# Minibinder edits against an MpsC domain-containing protein

The target is the Na+-translocating membrane potential-generating system MpsC domain-containing protein from unclassified Candidatus Epulonipiscium.

Target sequence: MKREIKKVAKMVDEITTFFLEFQAQEVKVNIFTYKDRIVITASAKKLKKSEKAVRRLKQYLSYPRAHEMEEYYWALTGESECEEGLAIVGTMVDEASIDYDDEHIDIHLTRLIGKR

Starting binder: GLSGPELLEMYARTMPPEKSAALFKIFSPHWPLKDVERVAAMMEKRNERLAAEAKTKEDKLNAEEALEMVRETLEEERANPEGERARQ

Predicted complex (target, then binder):
Amino acid sequence: MKREIKKVAKMVDEITTFFLEFQAQEVKVNIFTYKDRIVITASAKKLKKSEKAVRRLKQYLSYPRAHEMEEYYWALTGESECEEGLAIVGTMVDEASIDYDDEHIDIHLTRLIGKR
Amino acid sequence: GLSGPELLEMYARTMPPEKSAALFKIFSPHWPLKDVERVAAMMEKRNERLAAEAKTKEDKLNAEEALEMVRETLEEERANPEGERARQ
């Protein structure tokens, strides 16, 4: 329970850091907790180098969730800061979509809570 | 199970190049230098191939930036005698 909360908080941290490093003038993050999943949405406005930001988001978030990589990260230093941490977020989410235009980048991330 | 270097090698074969390079930067400080060098060599070869085979300028740029990140990370790890902290 507390570990899951820390993982969600870390994802928000890395998302926020990513957008602020691209000098977004406004960043919004929403967290929706459901019984079987967590949904994180984020939007950013007026980024510098928005084309590069979108390209990086596509790279980091388009690959399927990697459970073993996620567990390796958390066993290692799950609470430490890292500059490219959005790549870790990408290993922790099951679905990701990115919508953008000249003024906005919006992402929608879903992390399923598995029935095992 | 797989060690960290082995795990990244497995995923990096199909992962987008910028993502694998970022994960390499995140994890390599925790590895023995020999493992860092081995994974870097694999990623360099892969990214060189991806850049050569790229069908779009975006794919080529992604591969080239990933290659630079891998090389930069390797240089940092070779120059960093703090391998003791990375062992843990």

All structures and binding outcomes here are predictions from computed models, not measurements.

## Design 1: P16Q

P16Q is expected to give a weaker binder than the start. Binder P16 sits in the loop between helices 1 and 2, against target Q59 and Y63. Glutamine keeps only Q59, and binder Y11, T14 and M15 also lose Y63. Proline's rigid ring probably holds this stretch in shape around the tyrosine.

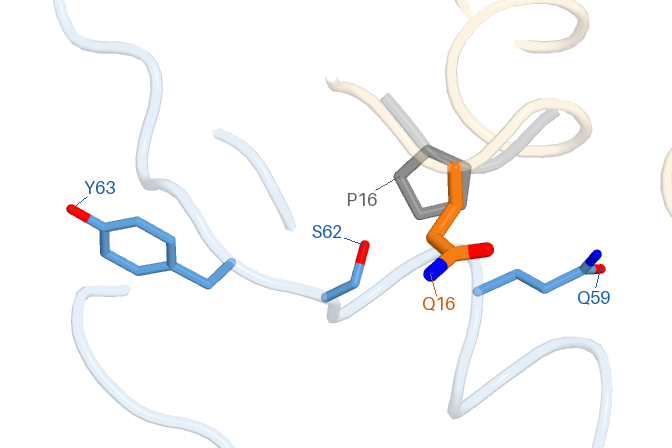
P16Q near target Q59, S62 and Y63, with the old side chain gray, the new one orange and target residues blue. Dashes in these pictures mark polar contacts in a single prediction; a bond that most other predictions lack is treated as absent in the text.

## Design 2: M15Q and K19S

Together, M15Q and K19S are predicted to be very damaging. The binder's loop residue M15 rests against target Y63, which glutamine only grazes. In helix 2, K19 lies along target Y60, Y63 and G90 and hydrogen-bonds to the Y60 backbone, while the short serine hardly reaches the surface. Both edits remove nonpolar contact, so either could be responsible.

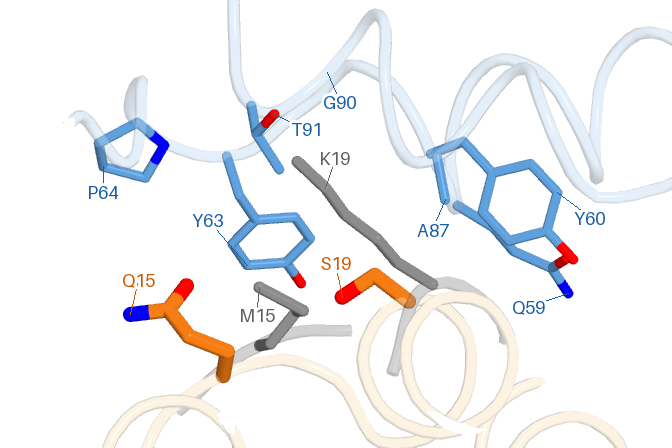
M15Q and K19S with target Q59, Y60, Y63 and A87.

## Design 3: P16I and Q88E

The pair P16I and Q88E is computed to be unfavorable. Like glutamine, isoleucine at binder position 16 touches target Q59 but misses Y63. The binder's terminal residue 88 has no lasting target contact in either form, which makes the loop edit the likelier cause.

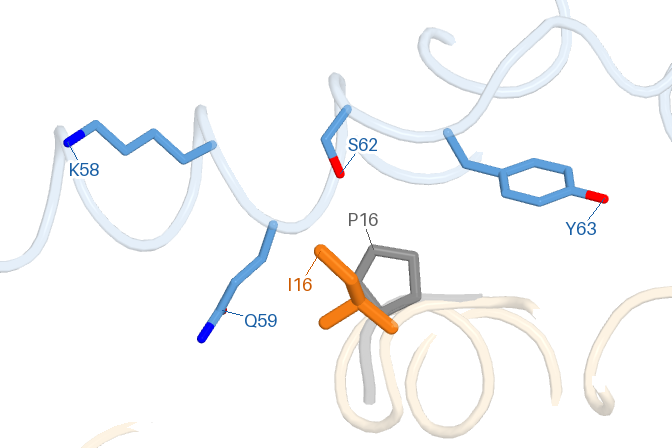
P16I beside target Q59, S62 and Y63.

## Design 4: K19I and L23G

With K19I and L23G, the design is expected to be a much weaker binder. Isoleucine at binder position 19 retains only target Y63. One turn along helix 2, L23 fills a largely nonpolar patch of target M69, A87, I88 and T91, which glycine leaves almost empty. Glycine also tends to destabilize helices, though the two edits' effects cannot be separated.

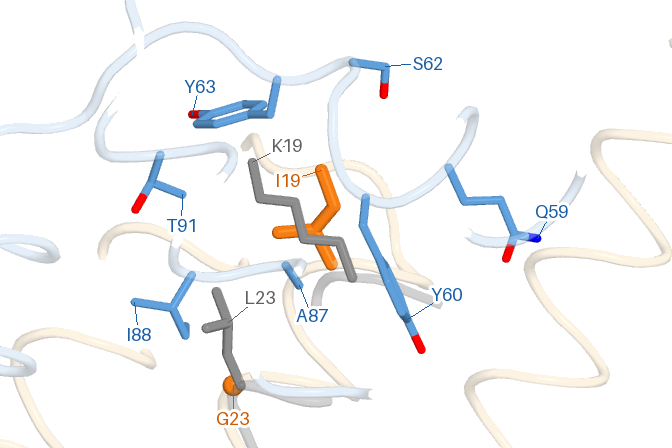
K19I and L23G facing target Y60, Y63, A87, I88 and T91.

## Design 5: P16N and I26V

Combining P16N with I26V is predicted to be damaging. Asparagine at binder position 16 hydrogen-bonds to the target Q59 backbone but again gives up Y63. Valine in helix 2 keeps I26's contacts with target Y73, C82 and I88 and adds E84, although neighboring binder F27 loses target L76. The loop is a plausible culprit, but valine may contribute.

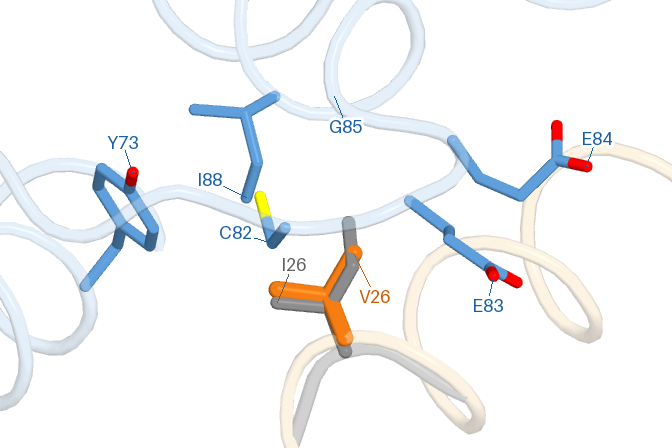
I26V among target Y73, C82, E84 and I88.

## Design 6: L7M

L7M is predicted to be tolerated, with essentially no change. Both side chains reach from helix 1 to target E68, M69 and Y72, so either flexible hydrophobic residue seems adequate. The start remains the running best.

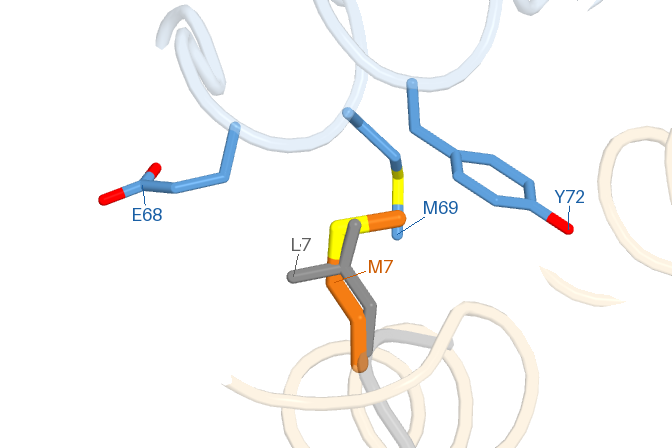
L7M against target E68, M69 and Y72.

## Design 7: P16I

On its own, P16I is computed to be strongly unfavorable. Target Y63 loses contact with binder residues 11, 14 and 16. All three proline replacements miss this tyrosine, suggesting that hydrophobicity cannot substitute for the ring's shape. Design 3 keeps the Y11 and T14 contacts and suffers less, but the contacts do not reveal how Q88E would account for that.

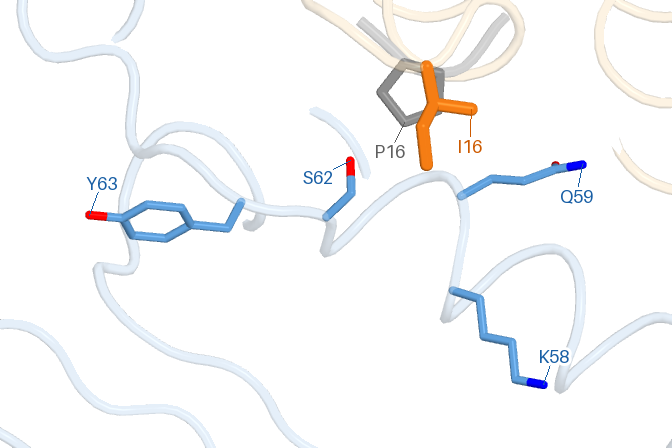
P16I with target K58, Q59, S62 and Y63.

## Design 8: M10K and K19H

M10K with K19H is predicted to be advantageous and becomes the running best. In helix 1, binder M10 has no persistent target contact, whereas lysine forms a salt bridge with target E68. Histidine at binder position 19 keeps the hydrogen bond to the target Y60 backbone and adds one to the A87 backbone, trading contact with Y63 for A87. Charge pairing and an extra polar anchor are both reasonable explanations, and neither is isolated.

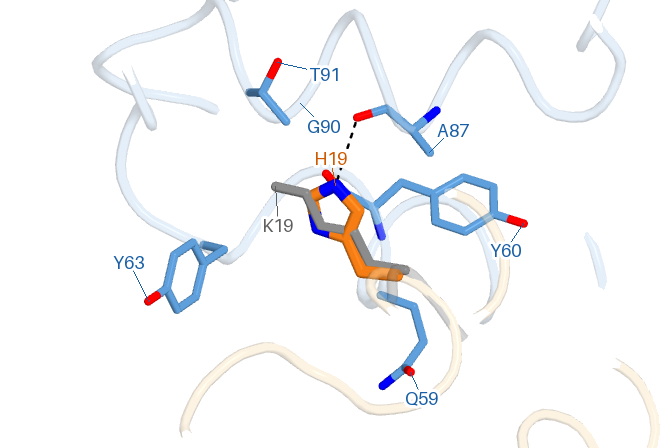
K19H near target Y60, Y63, A87 and G90.

## Design 9: E18L

Adding E18L is expected to make a stronger binder, and it joins K10 and H19 in the running best. Binder E18, early in helix 2, forms salt bridges with target R55 and R56. Leucine gives these up while keeping the contact and backbone hydrogen bond with target Q59.

The contacts do not fully explain the gain. Exposed salt bridges can be worth little because water competes for both partners, and binder E65 already pairs with these arginines. Leucine may also steady the helix.

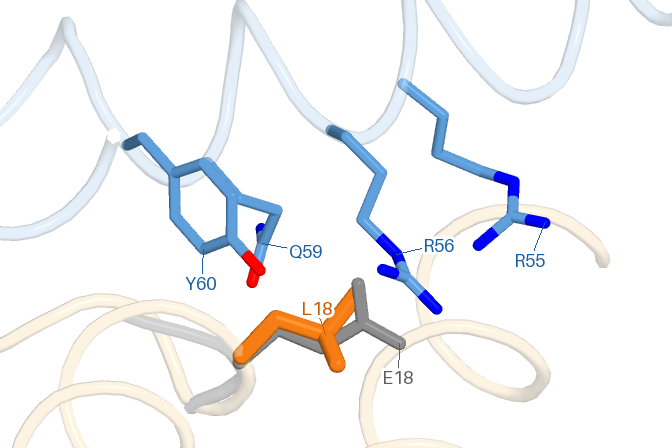
E18L beside target R55, R56 and Q59.

## Design 10: N62D

N62D is computed to be neutral and is not carried forward. Binder N62, in helix 4, hydrogen-bonds to target R55 and touches Q59. Aspartate makes a salt bridge with R55 and a hydrogen bond to Q59. The cost of stripping water from a charged group may cancel the benefit.

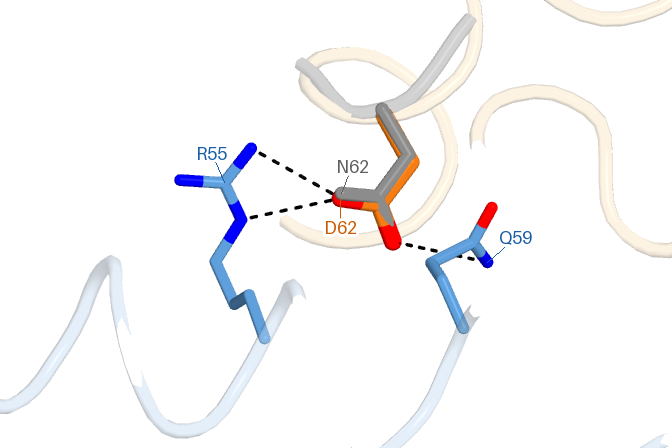
N62D with target R55 and Q59.

## Design 11: I26K and F27M

The combination of I26K and F27M is predicted to be severely damaging. Binder F27, in helix 2, spans target M69, Y72, Y73, L76 and I88, but methionine reaches only M69 and Y72. Lysine keeps I26's partners and hydrogen-bonds to the target C82 backbone, yet brings a charge to a hydrophobic patch. Lost aromatic bulk, that charge, or both could explain the drop.

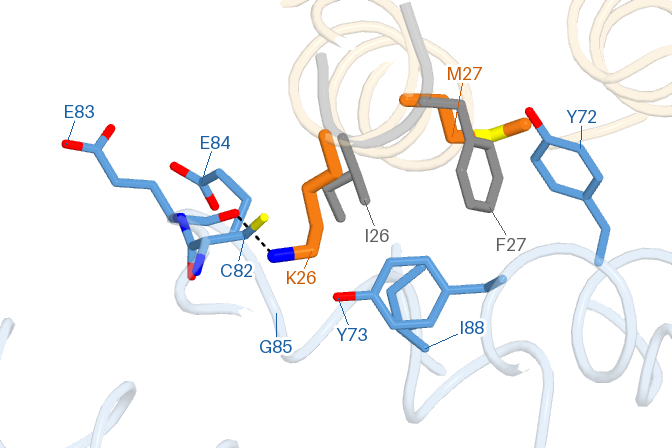
I26K and F27M among target Y72, Y73, C82 and I88.

## Design 12: H19F

H19F is predicted to be tolerated without improving on the running best, so histidine stays. Phenylalanine cannot make histidine's hydrogen bonds to the target Y60 and A87 backbones, but it adds contact with Y63 and T91. Broader packing apparently makes up for the lost bonds.

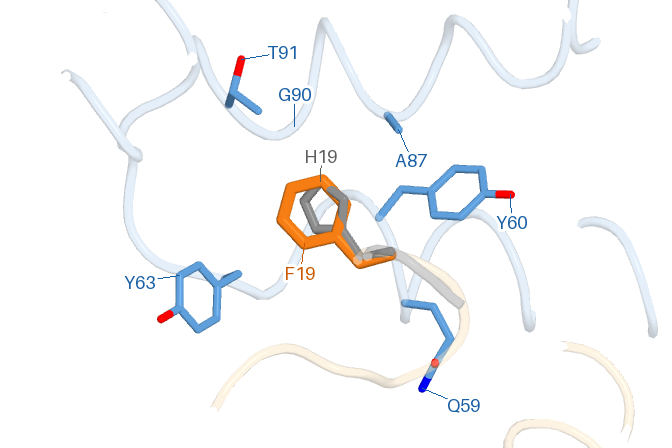
H19F facing target Y60, Y63, A87, G90 and T91.

## Design 13: I26F and W31F

A weaker binder is expected from I26F plus W31F. Phenylalanine at binder position 26 meets the same target Y73, C82 and I88 as isoleucine. In the loop after helix 2, W31F replaces a hydrogen bond to target Y72 with nonpolar contact. Either the lost bond or an awkward fit at position 26 could be responsible.

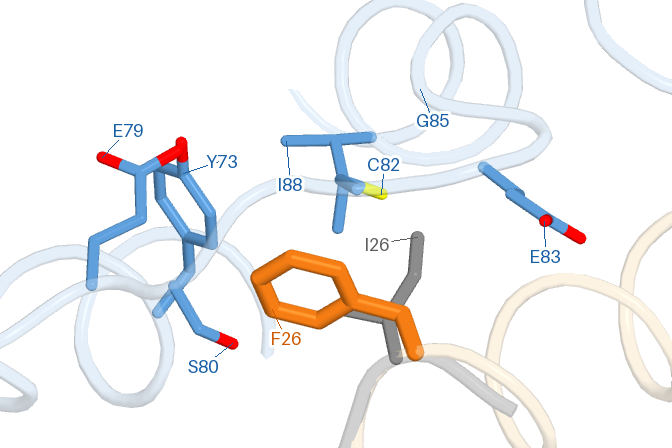
I26F near target Y73, C82 and I88.

## Design 14: L61F and N62Q

L61F and N62Q, both in helix 4, are computed to be unfavorable together. Phenylalanine lies against target R55 just as leucine does. Glutamine keeps target Q59 but loses asparagine's hydrogen bond to R55, and binder E65 loses its salt bridge to that arginine. The larger side chains may disturb the polar contacts around it.

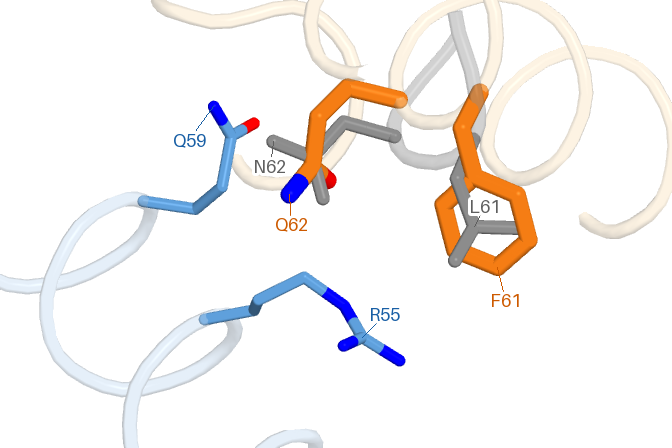
L61F and N62Q beside target R55 and Q59.

## Design 15: M15L and L18E

Pairing M15L with L18E is computed to be highly unfavorable. Leucine at binder position 15 still touches target Y63, and the restored glutamate regains a salt bridge with R56 but not R55. Undoing design 9 probably explains part of the loss. Its size suggests that branched leucine also suits the loop less well than methionine, though the contacts do not show why.

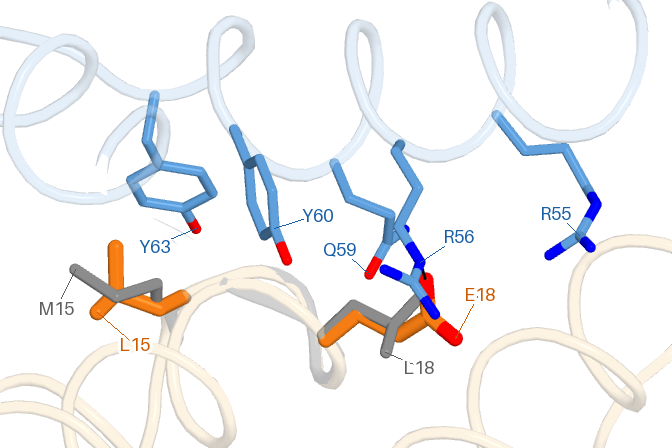
M15L and L18E with target R55, R56, Q59 and Y63.

## Design 16: W31F

W31F alone is predicted to be tolerated, leaving the running best unchanged. The new ring rests against target Y72 without tryptophan's hydrogen bond, so that bond seems dispensable. This points to I26F, alone or in combination, as the problem in design 13.

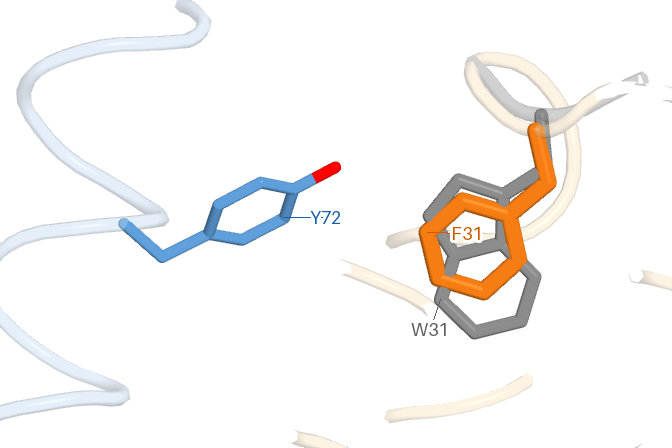
W31F next to target Y72.

## The final design

The overall best is design 9, carrying M10K, E18L and K19H. It is expected to be a much stronger binder than the start, with a confidently modeled interface.

Final binder: GLSGPELLEKYARTMPPLHSAALFKIFSPHWPLKDVERVAAMMEKRNERLAAEAKTKEDKLNAEEALEMVRETLEEERANPEGERARQ

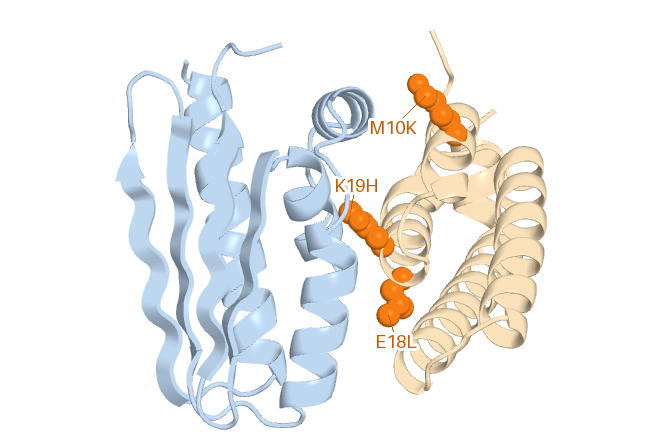
The final complex, with the target pale blue, the binder pale orange and side chains that differ from the start as orange spheres.

## What this target wants

The predictions favor a hydrophobic helix 2 face, with binder L23 against target A87 and T91, I26 against Y73, C82 and I88, and aromatic F27 reaching Y72 and L76. Shrinking positions 23 or 27, or putting lysine or phenylalanine at 26, looks risky, although that evidence comes from paired edits.

Around target Y63, they favor keeping binder Y11, T14, M15 and especially P16, whose replacements all fare worse. Position 19 suits a histidine or phenylalanine ring near target Y60 and A87, while serine and isoleucine appear only in poorly performing pairs. Position 18 prefers leucine to glutamate despite the nearby arginines.

Around this core, the models support lysine at binder position 10 opposite target E68, and asparagine or aspartate at 62 with E65 opposite R55. Enlarging 61 and 62 together is best avoided. Position 7 accepts leucine or methionine, and 31 tryptophan or phenylalanine. An extra salt bridge does not reliably improve predicted binding, so the close fit of the loop and helix 2 deserves priority.